# Designing a minibinder for a DUF6471 domain protein

The target was a DUF6471 domain-containing protein from Cellvibrionaceae.

Target sequence: MSERYKDPVMQEVIRRTIRAAMVEENIGYRELSDRLAKAGVQQKESTLRTKISTGIMTSSLFLHLLHATKVRTLDMAALMMKYQNLSDEIMDD

Starting binder sequence: QRERLRELLRELLREAGIAPEAEEELVEDFMAALEERAGMSPEEAVEDFLAEMKEEDPTGDIVEIIEEFLERLRRERQ

Predicted starting complex, target first:
Amino acid sequence: MSERYKDPVMQEVIRRTIRAAMVEENIGYRELSDRLAKAGVQQKESTLRTKISTGIMTSSLFLHLLHATKVRTLDMAALMMKYQNLSDEIMDD
Amino acid sequence: QRERLRELLRELLREAGIAPEAEEELVEDFMAALEERAGMSPEEAVEDFLAEMKEEDPTGDIVEIIEEFLERLRRERQ
């Protein structure tokens, strides 16, 4: 497997961030795909599911997803706390 | 069969370091994507999904993951 995606801890942070935003906005992947399409960002529902569930995506798509789910701010201190907590859990395995 | 596909996917996700709680969700999402391709063999469904992903992200890390899954699926059938 390629070494490009060997940052699974940050990928999980990304997954949780977008999933939480979808819950707050009460939308599923179909609506999310539709919103992206209206903004000119063509992402099929099925591939979008995989990208969000893996946390593997381009930085540009990540920003579009934040916009489409109406996230207005990111608390970097909170995000890095999640990162550290997850990193500690993986090391305990 | 469907259970065998799930086991292969779990193995791949664990090797990739995906968090355990994300693992089951990904298995469900991927199986749902394959199910939408009714009438295709598992290998054909994965190949079709890979083609869709490449259209959007031709050189992304996600493509490499799906390619690895397809390779393992093909090996199991040998």
């Amino acid at each position: 497997m390629s070494e490009r995606y060997k940052d699974p801890v940050m990928q999980e942070v990304i997954r949780r961030t977008i999933r939480a935003a979808m819950v707050e906005e009460n939308i599923g992947y179909r609506e999310l795909s539709d919103r992206l399409a209206k903004a000119g960002v063509q992402q099929k529902e099925s591939t979008l599911r995989t990208k969000i569930s893996t946390g593997i995506m381009t930085s540009s798509l990540f920003l579009h997803l934040l916009h489409a789910t109406k996230v207005r701010t990111l608390d970097m201190a909170a995000l890095m706390m999640k990162y550290q907590n997850l990193s500690d859990e993986i090391m305990d395995d | 069969q469907r259970e065998r596909l799930r086991e292969l996917l779990r193995e791949l996700l664990r090797e990739a370091g995906i968090a355990p709680e994300a693992e089951e969700e990904l298995v469900e999402d991927f199986m749902a994507a394959l199910e939408e391709r009714a009438g295709m063999s598992p290998e054909e469904a994965v190949e079709d999904f890979l083609a869709e992903m490449k259209e959007e992200d031709p050189t992304g890390d996600i493509v490499e993951i799906i390619e690895e899954f397809l390779e393992r699926l093909r090996r199991e059938r040998q």

All structures and binding outcomes described here were computed, not measured.

## Variant 1

The starting binder, the first parent, received four edits: alanine 16 to isoleucine, phenylalanine 49 to lysine, aspartate 57 to methionine and glutamate 64 to glutamine. Ala16 had touched target Tyr5, and Phe49 target Ser46 and Thr47. The two acids had paired with target Lys51 and Arg4, respectively.

The combination was predicted to be harmful, and no reliable binding arrangement emerged. Removing two acids and adding a lysine may have suited this positively charged surface poorly.

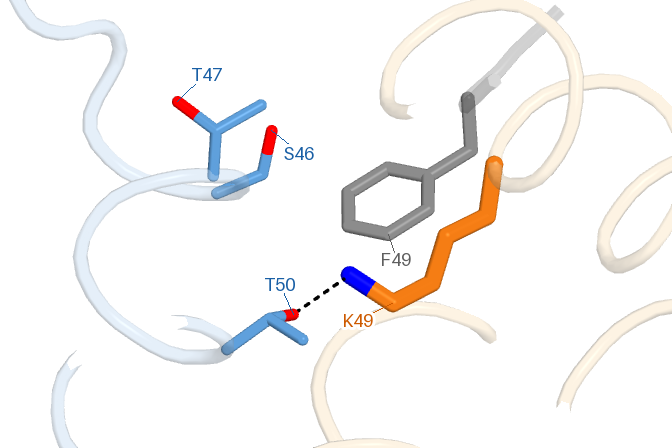
Phenylalanine 49 to lysine near target Ser46, Thr47 and Thr50, with the old side chain gray, the new one orange and target residues blue. These views use one predicted model apiece and draw its polar contacts as dashes; the description keeps to bonds found in a majority of the models.

## Variant 2

The only edit was glutamate 56 to aspartate. Glu56 had touched target Gln43, hydrogen-bonded to Thr47 and the Lys44 backbone, and formed a salt bridge with Lys51.

This was predicted to weaken binding, and the binder's placement became uncertain. Aspartate keeps the charge but is one carbon shorter, so reach probably mattered.

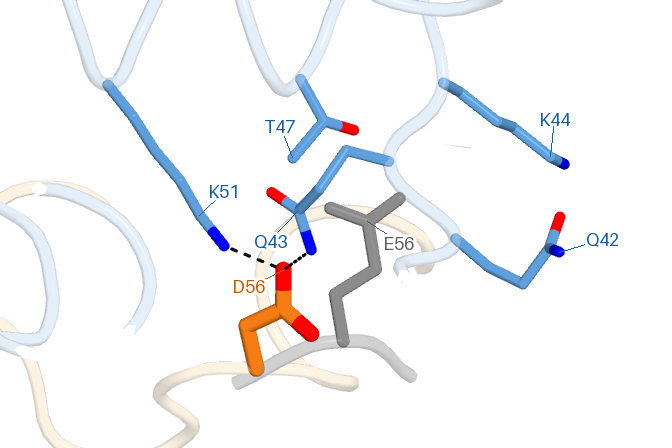
Glutamate 56 to aspartate among target Gln43, Lys44, Thr47 and Lys51.

## Variant 3

This variant changed glutamate 52 to phenylalanine. Glu52 had rested against target Lys44 and hydrogen-bonded to Ser46.

The edit was predicted to be damaging, leaving no dependable complex. A bulky, uncharged ring was probably a poor substitute for an acid beside lysine and serine.

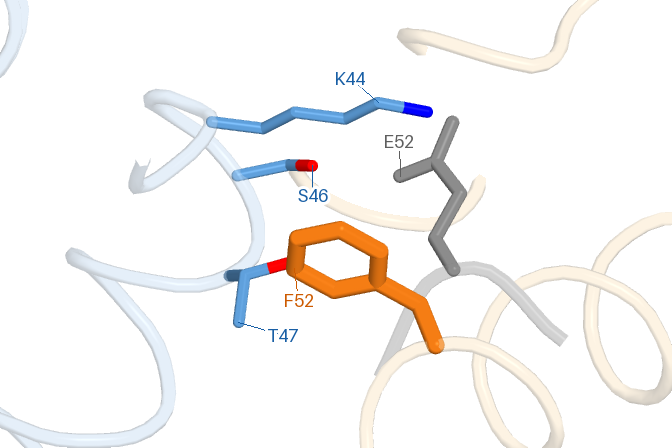
Glutamate 52 to phenylalanine beside target Lys44, Ser46 and Thr47.

## Variant 4

The edits were arginine 37 to asparagine, phenylalanine 49 to tyrosine and aspartate 57 to phenylalanine. Arg37 had grazed target Ser46, Phe49 had covered Ser46 and Thr47, and Asp57 had paired with Lys51.

The variant was inferior by the score and could not be placed reliably. The missing charge pair or tyrosine's added hydroxyl could have contributed.

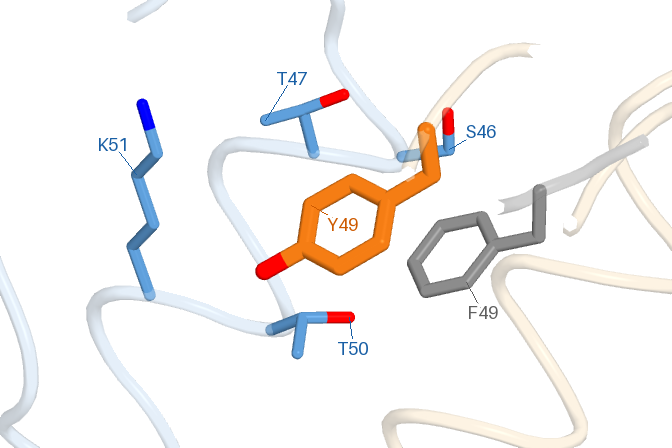
Phenylalanine 49 to tyrosine near target Ser46, Thr47 and Thr50.

## Variant 5

This variant combined glutamate 25 to asparagine, alanine 33 to valine, glutamate 52 to histidine and arginine 72 to isoleucine. Glu25 had bridged target Arg15 and Arg19, and Glu52 had met Lys44 and Ser46. The other two lacked steady target contacts.

Binding was predicted to weaken, with no clear docking position. Losing two acids that faced basic residues was a plausible cause.

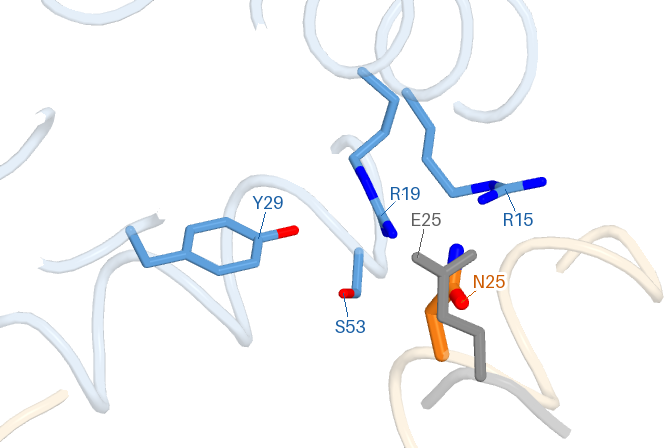
Glutamate 25 to asparagine near target Arg15 and Arg19, with the variant overlaid on the parent's pose.

## Variant 6

The binder took three edits: leucine 12 to methionine, aspartate 29 to tryptophan and isoleucine 62 to serine. Leu12 had brushed target Met1, Asp29 had bonded to Arg49 and Ser53, and Ile62 had nestled against Thr50, Thr54 and Ile56.

Together they were predicted to be harmful, and the complex was poorly defined. Tryptophan may have crowded the interface, while serine offered little nonpolar surface.

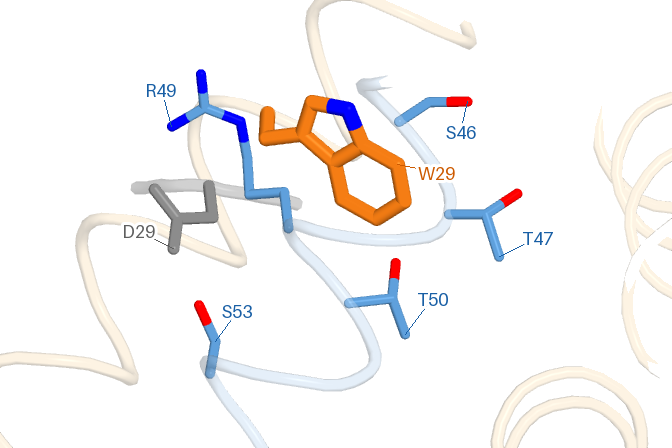
Aspartate 29 to tryptophan near target Arg49, Thr50 and Ser53.

## Variant 7

The edits were leucine 12 to alanine, leucine 26 to alanine, phenylalanine 49 to glutamate and isoleucine 65 to phenylalanine. In order, the old residues had met target Met1 (faintly), Ser53 and Thr54, Ser46 and Thr47, and Tyr5.

The set was predicted to be tolerated, about level with the parent, and was not kept. Ala12 made no steady contact and Ala26 retained target Ser53, while Glu49 hydrogen-bonded to Thr50 and Phe65 reached Ile56. Binder Asp29 traded target Arg49 for Arg19. Gains and losses apparently balanced.

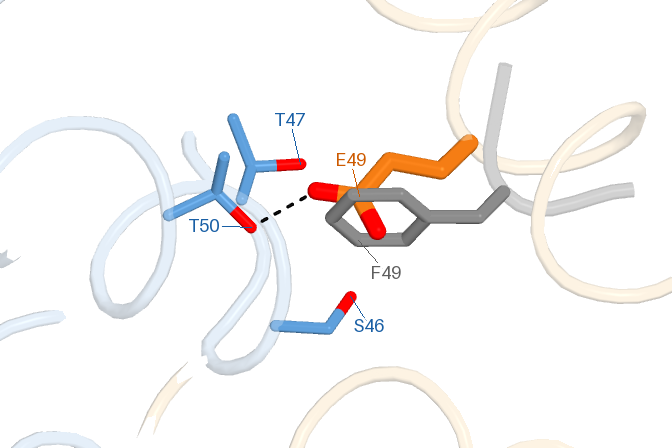
Phenylalanine 49 to glutamate beside target Ser46, Thr47 and Thr50.

## Variant 8

This variant changed alanine 16 to glutamine, arginine 37 to serine, glutamate 52 to tyrosine and glutamate 55 to tyrosine. Ala16 had touched target Tyr5, Arg37 had skimmed Ser46, and both glutamates had contacted Lys44.

The edits were predicted to be damaging, and no trustworthy pose resulted. Replacing both acids with rings probably left target Lys44 less well matched.

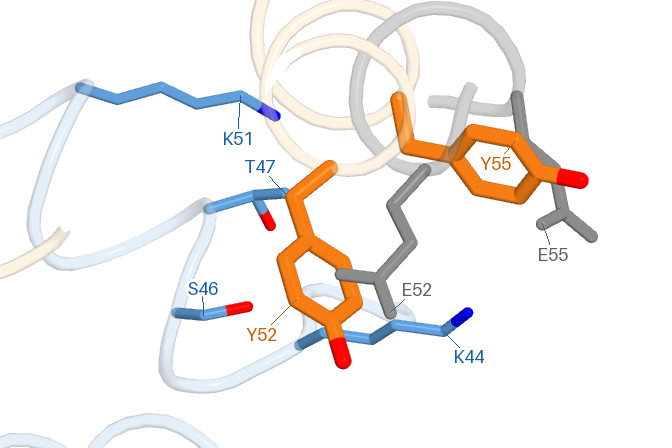
Glutamates 52 and 55 to tyrosine near target Lys44 and Ser46, with the variant overlaid on the parent's pose.

## Variant 9

The edits were glutamate 21 to aspartate, phenylalanine 49 to leucine, methionine 53 to tyrosine and isoleucine 65 to valine. Glu21 had paired with target Arg16, close to Glu12. Phe49 and Met53 had covered the target helix from Ser46 to Lys51, and Ile65 had touched Tyr5.

This variant was inferior by the score, with an unresolved binding mode. Reshaping two adjacent nonpolar contacts may have spoiled their fit.

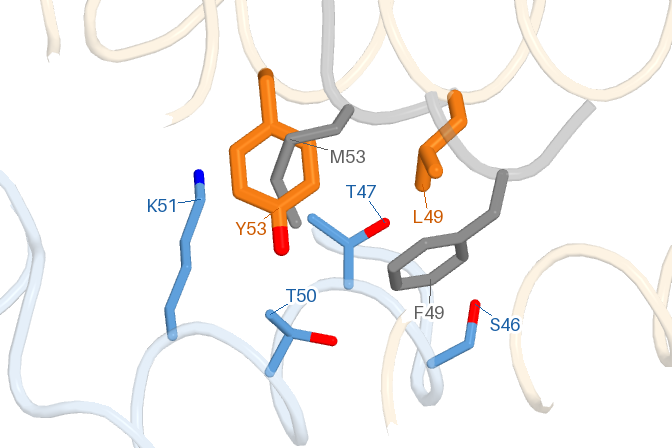
Methionine 53 to tyrosine and phenylalanine 49 to leucine against target Ser46, Thr47, Thr50 and Lys51.

## Variant 10

The single edit was isoleucine 65 to methionine, in the binder's fourth helix. Ile65 had leaned on target Tyr5.

The edit was predicted to strengthen binding, and this variant became the parent. Met65 contacted target Thr54 and Ile56 instead. Its flexible, unbranched chain probably reached this patch more easily.

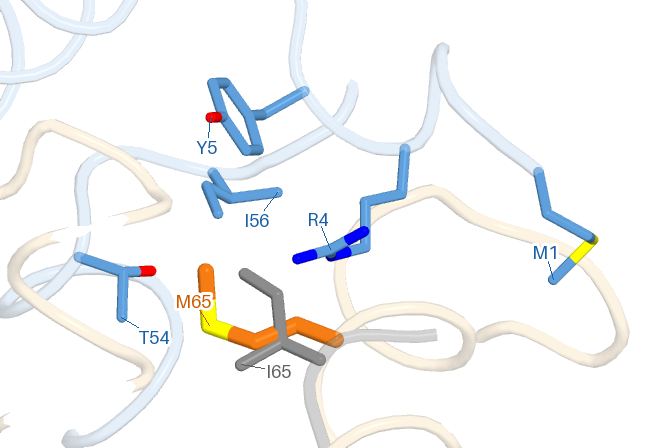
Isoleucine 65 to methionine near target Tyr5, Thr54 and Ile56.

## Variant 11

This variant combined leucine 26 to alanine, aspartate 29 to alanine and isoleucine 62 to leucine. Leu26 had touched target Ser53 and Thr54, Asp29 now only grazed Arg49 and Ser53, and Ile62 had met Thr50, Thr54 and Ile56.

The edits were predicted to be advantageous, and all three were carried forward. Ala26 and binder Glu25 lay against target Ser53, Ala29 against Arg49, and Leu62 against Thr50, Lys51 and Ile56. Smaller side chains may have let the second helix settle closer, although no edit was isolated.

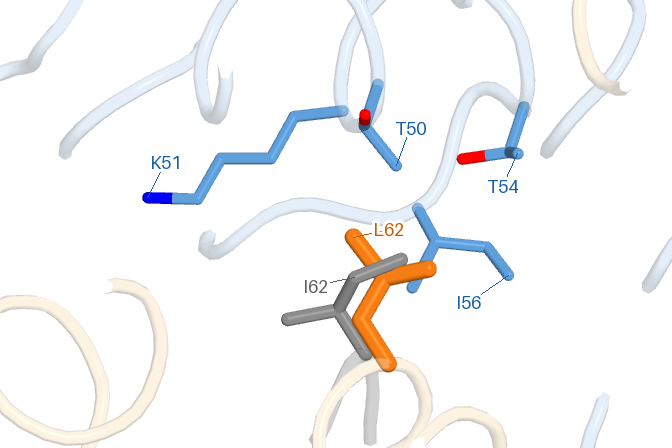
Isoleucine 62 to leucine among target Thr50, Lys51, Thr54 and Ile56.

## Variant 12

The edits were isoleucine 18 to asparagine, glutamate 25 to glutamine and phenylalanine 30 to serine. Ile18 had touched target Thr54 and Phe30 target Thr50. Glu25 had engaged target Arg15, Arg19, Tyr29 and Ser53.

Binding was predicted to weaken greatly, and no credible complex formed. The likely cost was losing a charge and two nonpolar side chains, which may also have supported the binder's fold.

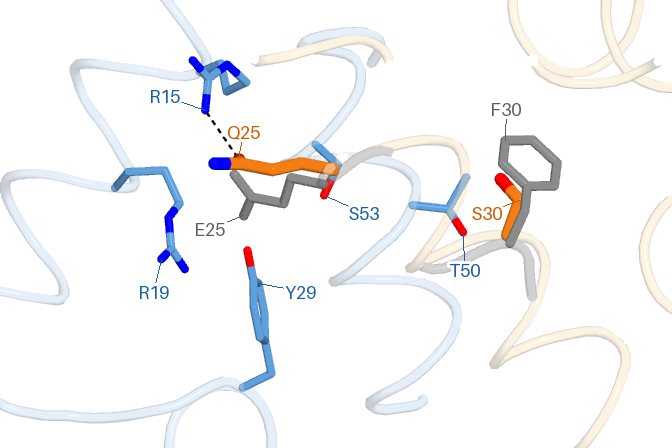
Glutamate 25 to glutamine and phenylalanine 30 to serine near target Arg15, Arg19 and Thr50.

## Variant 13

This variant changed phenylalanine 49 to serine, aspartate 57 to tryptophan, aspartate 61 to tyrosine and methionine 65 to leucine. Phe49 had covered target Ser46, Thr47 and Thr50, and the aspartates had paired with Lys51 and Arg4. Met65 by now only brushed target Ile56.

The result was far inferior by the score. Trp57 reached target Met57 and Thr58, Tyr61 met Arg4, Lys6 and Ile56, and Leu65 still grazed Ile56. However, Ser49 made no steady contact, and binder Met53 lost target Thr50. The new rings apparently could not repay the lost packing and salt bridges.

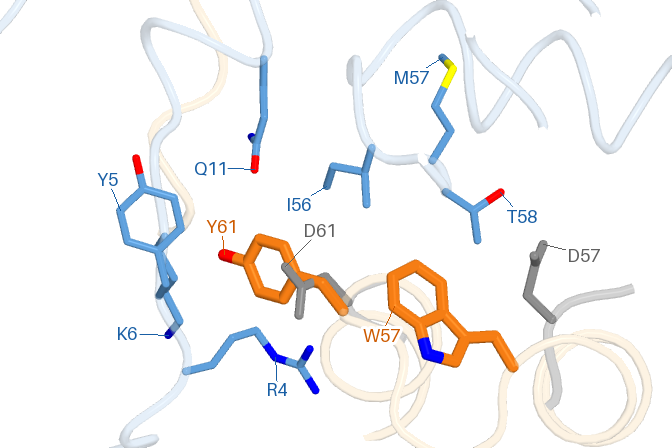
Aspartate 61 to tyrosine and aspartate 57 to tryptophan near target Arg4, Lys6, Ile56, Met57 and Thr58.

## Variant 14

The edits were alanine 26 to leucine, glutamate 55 to aspartate and leucine 62 to valine. Ala26 had touched target Ser53, Glu55 had skimmed Lys44, and Leu62 had met Thr50, Lys51 and Ile56.

They were predicted to be very harmful. Leu26 added target Thr50 and Thr54, but Val62 kept only Ile56, Asp55 lost contact, and binder Ile18 left target Thr54. Valine may have been too short, or the restored leucine too bulky.

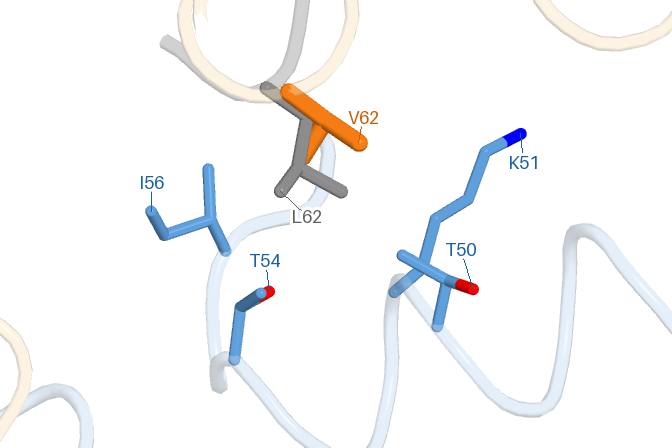
Leucine 62 to valine among target Thr50, Lys51, Thr54 and Ile56.

## Variant 15

This variant combined alanine 19 to tyrosine, phenylalanine 30 to leucine, glutamate 52 to aspartate and arginine 72 to lysine. Ala19, in a loop, had touched target Glu12. Phe30 had met target Thr50, and Glu52 target Lys44, Ser46 and Thr47, while Arg72 had no steady partner.

The set was predicted to be helpful and defined the new parent. Tyr19 spread across target Pro8, Val9, Glu12, Leu86 and Ile90. Leu30 kept target Thr50, Asp52 formed a salt bridge with Lys44, and Lys72 stayed clear. Covering a largely nonpolar patch with a ring plausibly helped, but the credit could not be divided.

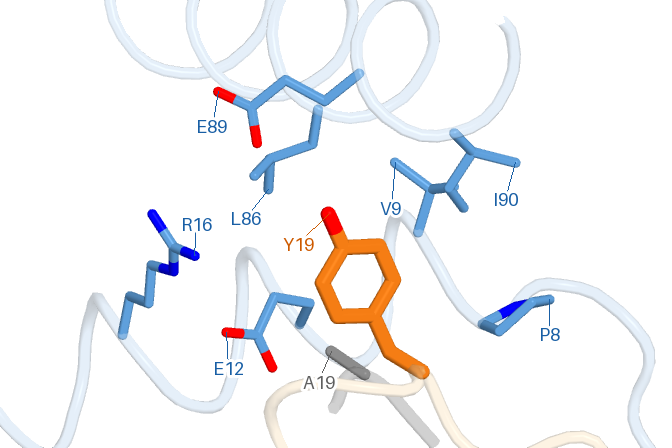
Alanine 19 to tyrosine beside target Pro8, Val9, Glu12, Leu86 and Ile90.

## Variant 16

The edit glutamate 56 to aspartate was repeated on the new parent. Glu56 had still engaged target Gln43, Lys44, Thr47 and Lys51.

It was again predicted to be damaging. Asp56 held target Thr47 and Lys51 but lost Gln43 and the Lys44 backbone. The shorter chain seemed unable to reproduce glutamate's geometry.

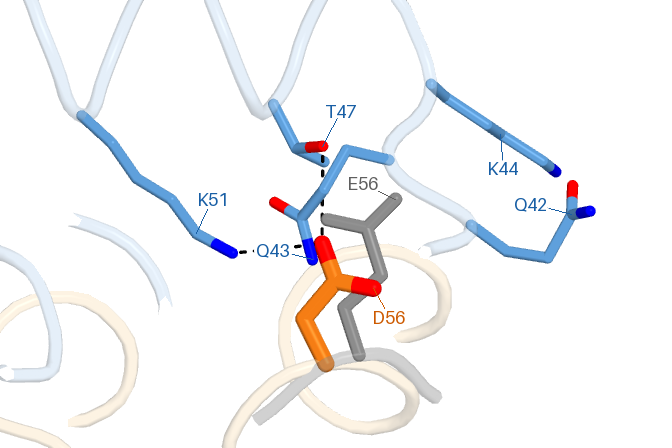
Glutamate 56 to aspartate near target Gln43, Lys44, Thr47 and Lys51.

## Variant 17

The edits were arginine 37 to glutamine, glutamate 64 to isoleucine and glutamate 68 to lysine. Arg37 and Glu64 had only brushed target Ser46 and Ser2, respectively, whereas Glu68 had paired with Arg4.

The variant was predicted to weaken binding sharply. None of the new residues held a steady contact, and binder Met53 and Glu56 also lost partners. Reversing the charge facing target Arg4 may have shifted the whole binder.

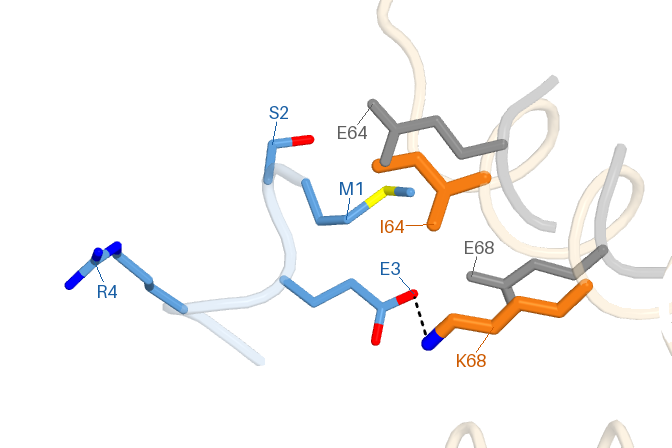
Glutamate 64 to isoleucine and glutamate 68 to lysine near target Ser2 and Arg4.

## Variant 18

This variant changed alanine 32 to arginine, glutamate 56 to aspartate and aspartate 57 to glycine. Ala32 had lacked a steady partner, Glu56 had held target Gln43, Lys44, Thr47 and Lys51, and Asp57 had grazed Lys51 and Thr58.

It proved inferior by the score. Asp56 made extensive contacts, now including target Gln42, and the Gly57 backbone bonded to target Lys51, so lost contacts did not explain the result. Repulsion between the new Arg32 and nearby target Arg49, or glycine's flexibility, may have contributed.

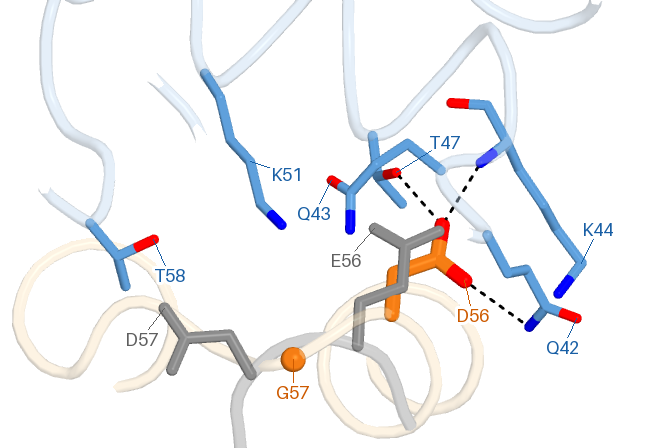
Glutamate 56 to aspartate and aspartate 57 to glycine near target Gln42, Lys44, Thr47 and Lys51.

## Variant 19

The edits were tyrosine 19 to leucine, phenylalanine 49 to glutamate and aspartate 52 to glutamate. Tyr19 had covered the target patch around Val9 and Ile90, Phe49 had lain across Ser46, Thr47 and Thr50, and Asp52 had paired with Lys44.

The combination was predicted to be highly damaging. Glu52 preserved the salt bridge, but Leu19 kept only target Glu12 and Ile90, and Glu49 scarcely reached Thr47. Binder Met53 also lost target Thr47 and Thr50. Reduced packing was the likely cause, though Glu49 had been tolerated among other edits in variant 7.

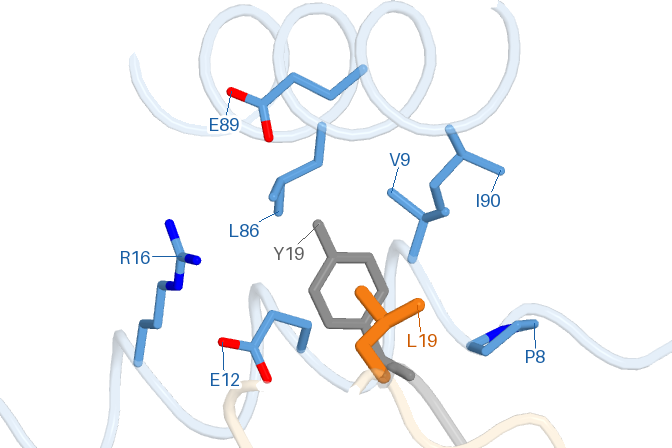
Tyrosine 19 to leucine near target Pro8, Val9, Glu12, Leu86 and Ile90.

## The resulting design

Variant 15 was the best overall, carrying the edits of variants 10, 11 and 15. It was far superior to the starting binder by the score, and its interface was predicted with confidence.

Final binder sequence: QRERLRELLRELLREAGIYPEAEEEAVEALMAALEERAGMSPEEAVEDFLADMKEEDPTGDLVEMIEEFLEKLRRERQ

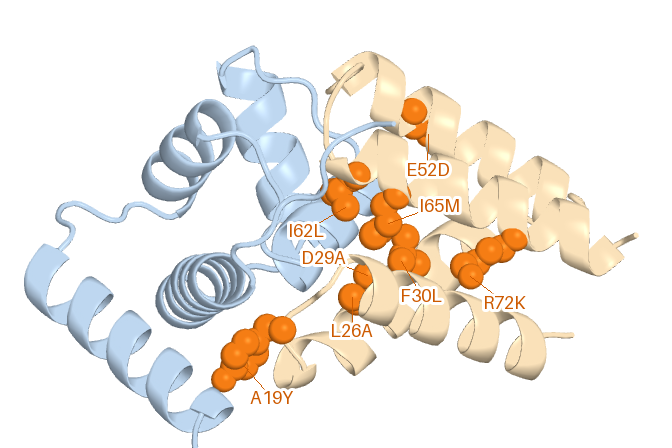
The final complex, with the target pale blue, the binder pale orange and side chains that differ from the start as orange spheres.

## What the predictions favored

The predictions favored nonpolar coverage of the target stretch from Ser46 to Ile56, supplied by binder Ile18, Leu30, Phe49, Met53 and Leu62. They also favored small residues at binder positions 26 and 29, methionine at 65, and a broad ring at 19 facing target Pro8, Val9, Leu86 and Ile90.

Around this packing, they favored acids opposite basic residues: binder Glu21, Glu25, Asp52 and Glu68 paired with target Arg16, Arg15, Lys44 and Arg4, respectively. Binder Glu56, linking target Lys44, Thr47 and Lys51, was best left at full length.

The changes to avoid were shortening binder Glu56, placing rings at 52, shrinking 19 or 62, and removing acids or adding positive charge near the target's arginines and lysines. Only the preferences at binder positions 52, 56 and 65 were tested by single edits; the rest were inferred from combinations.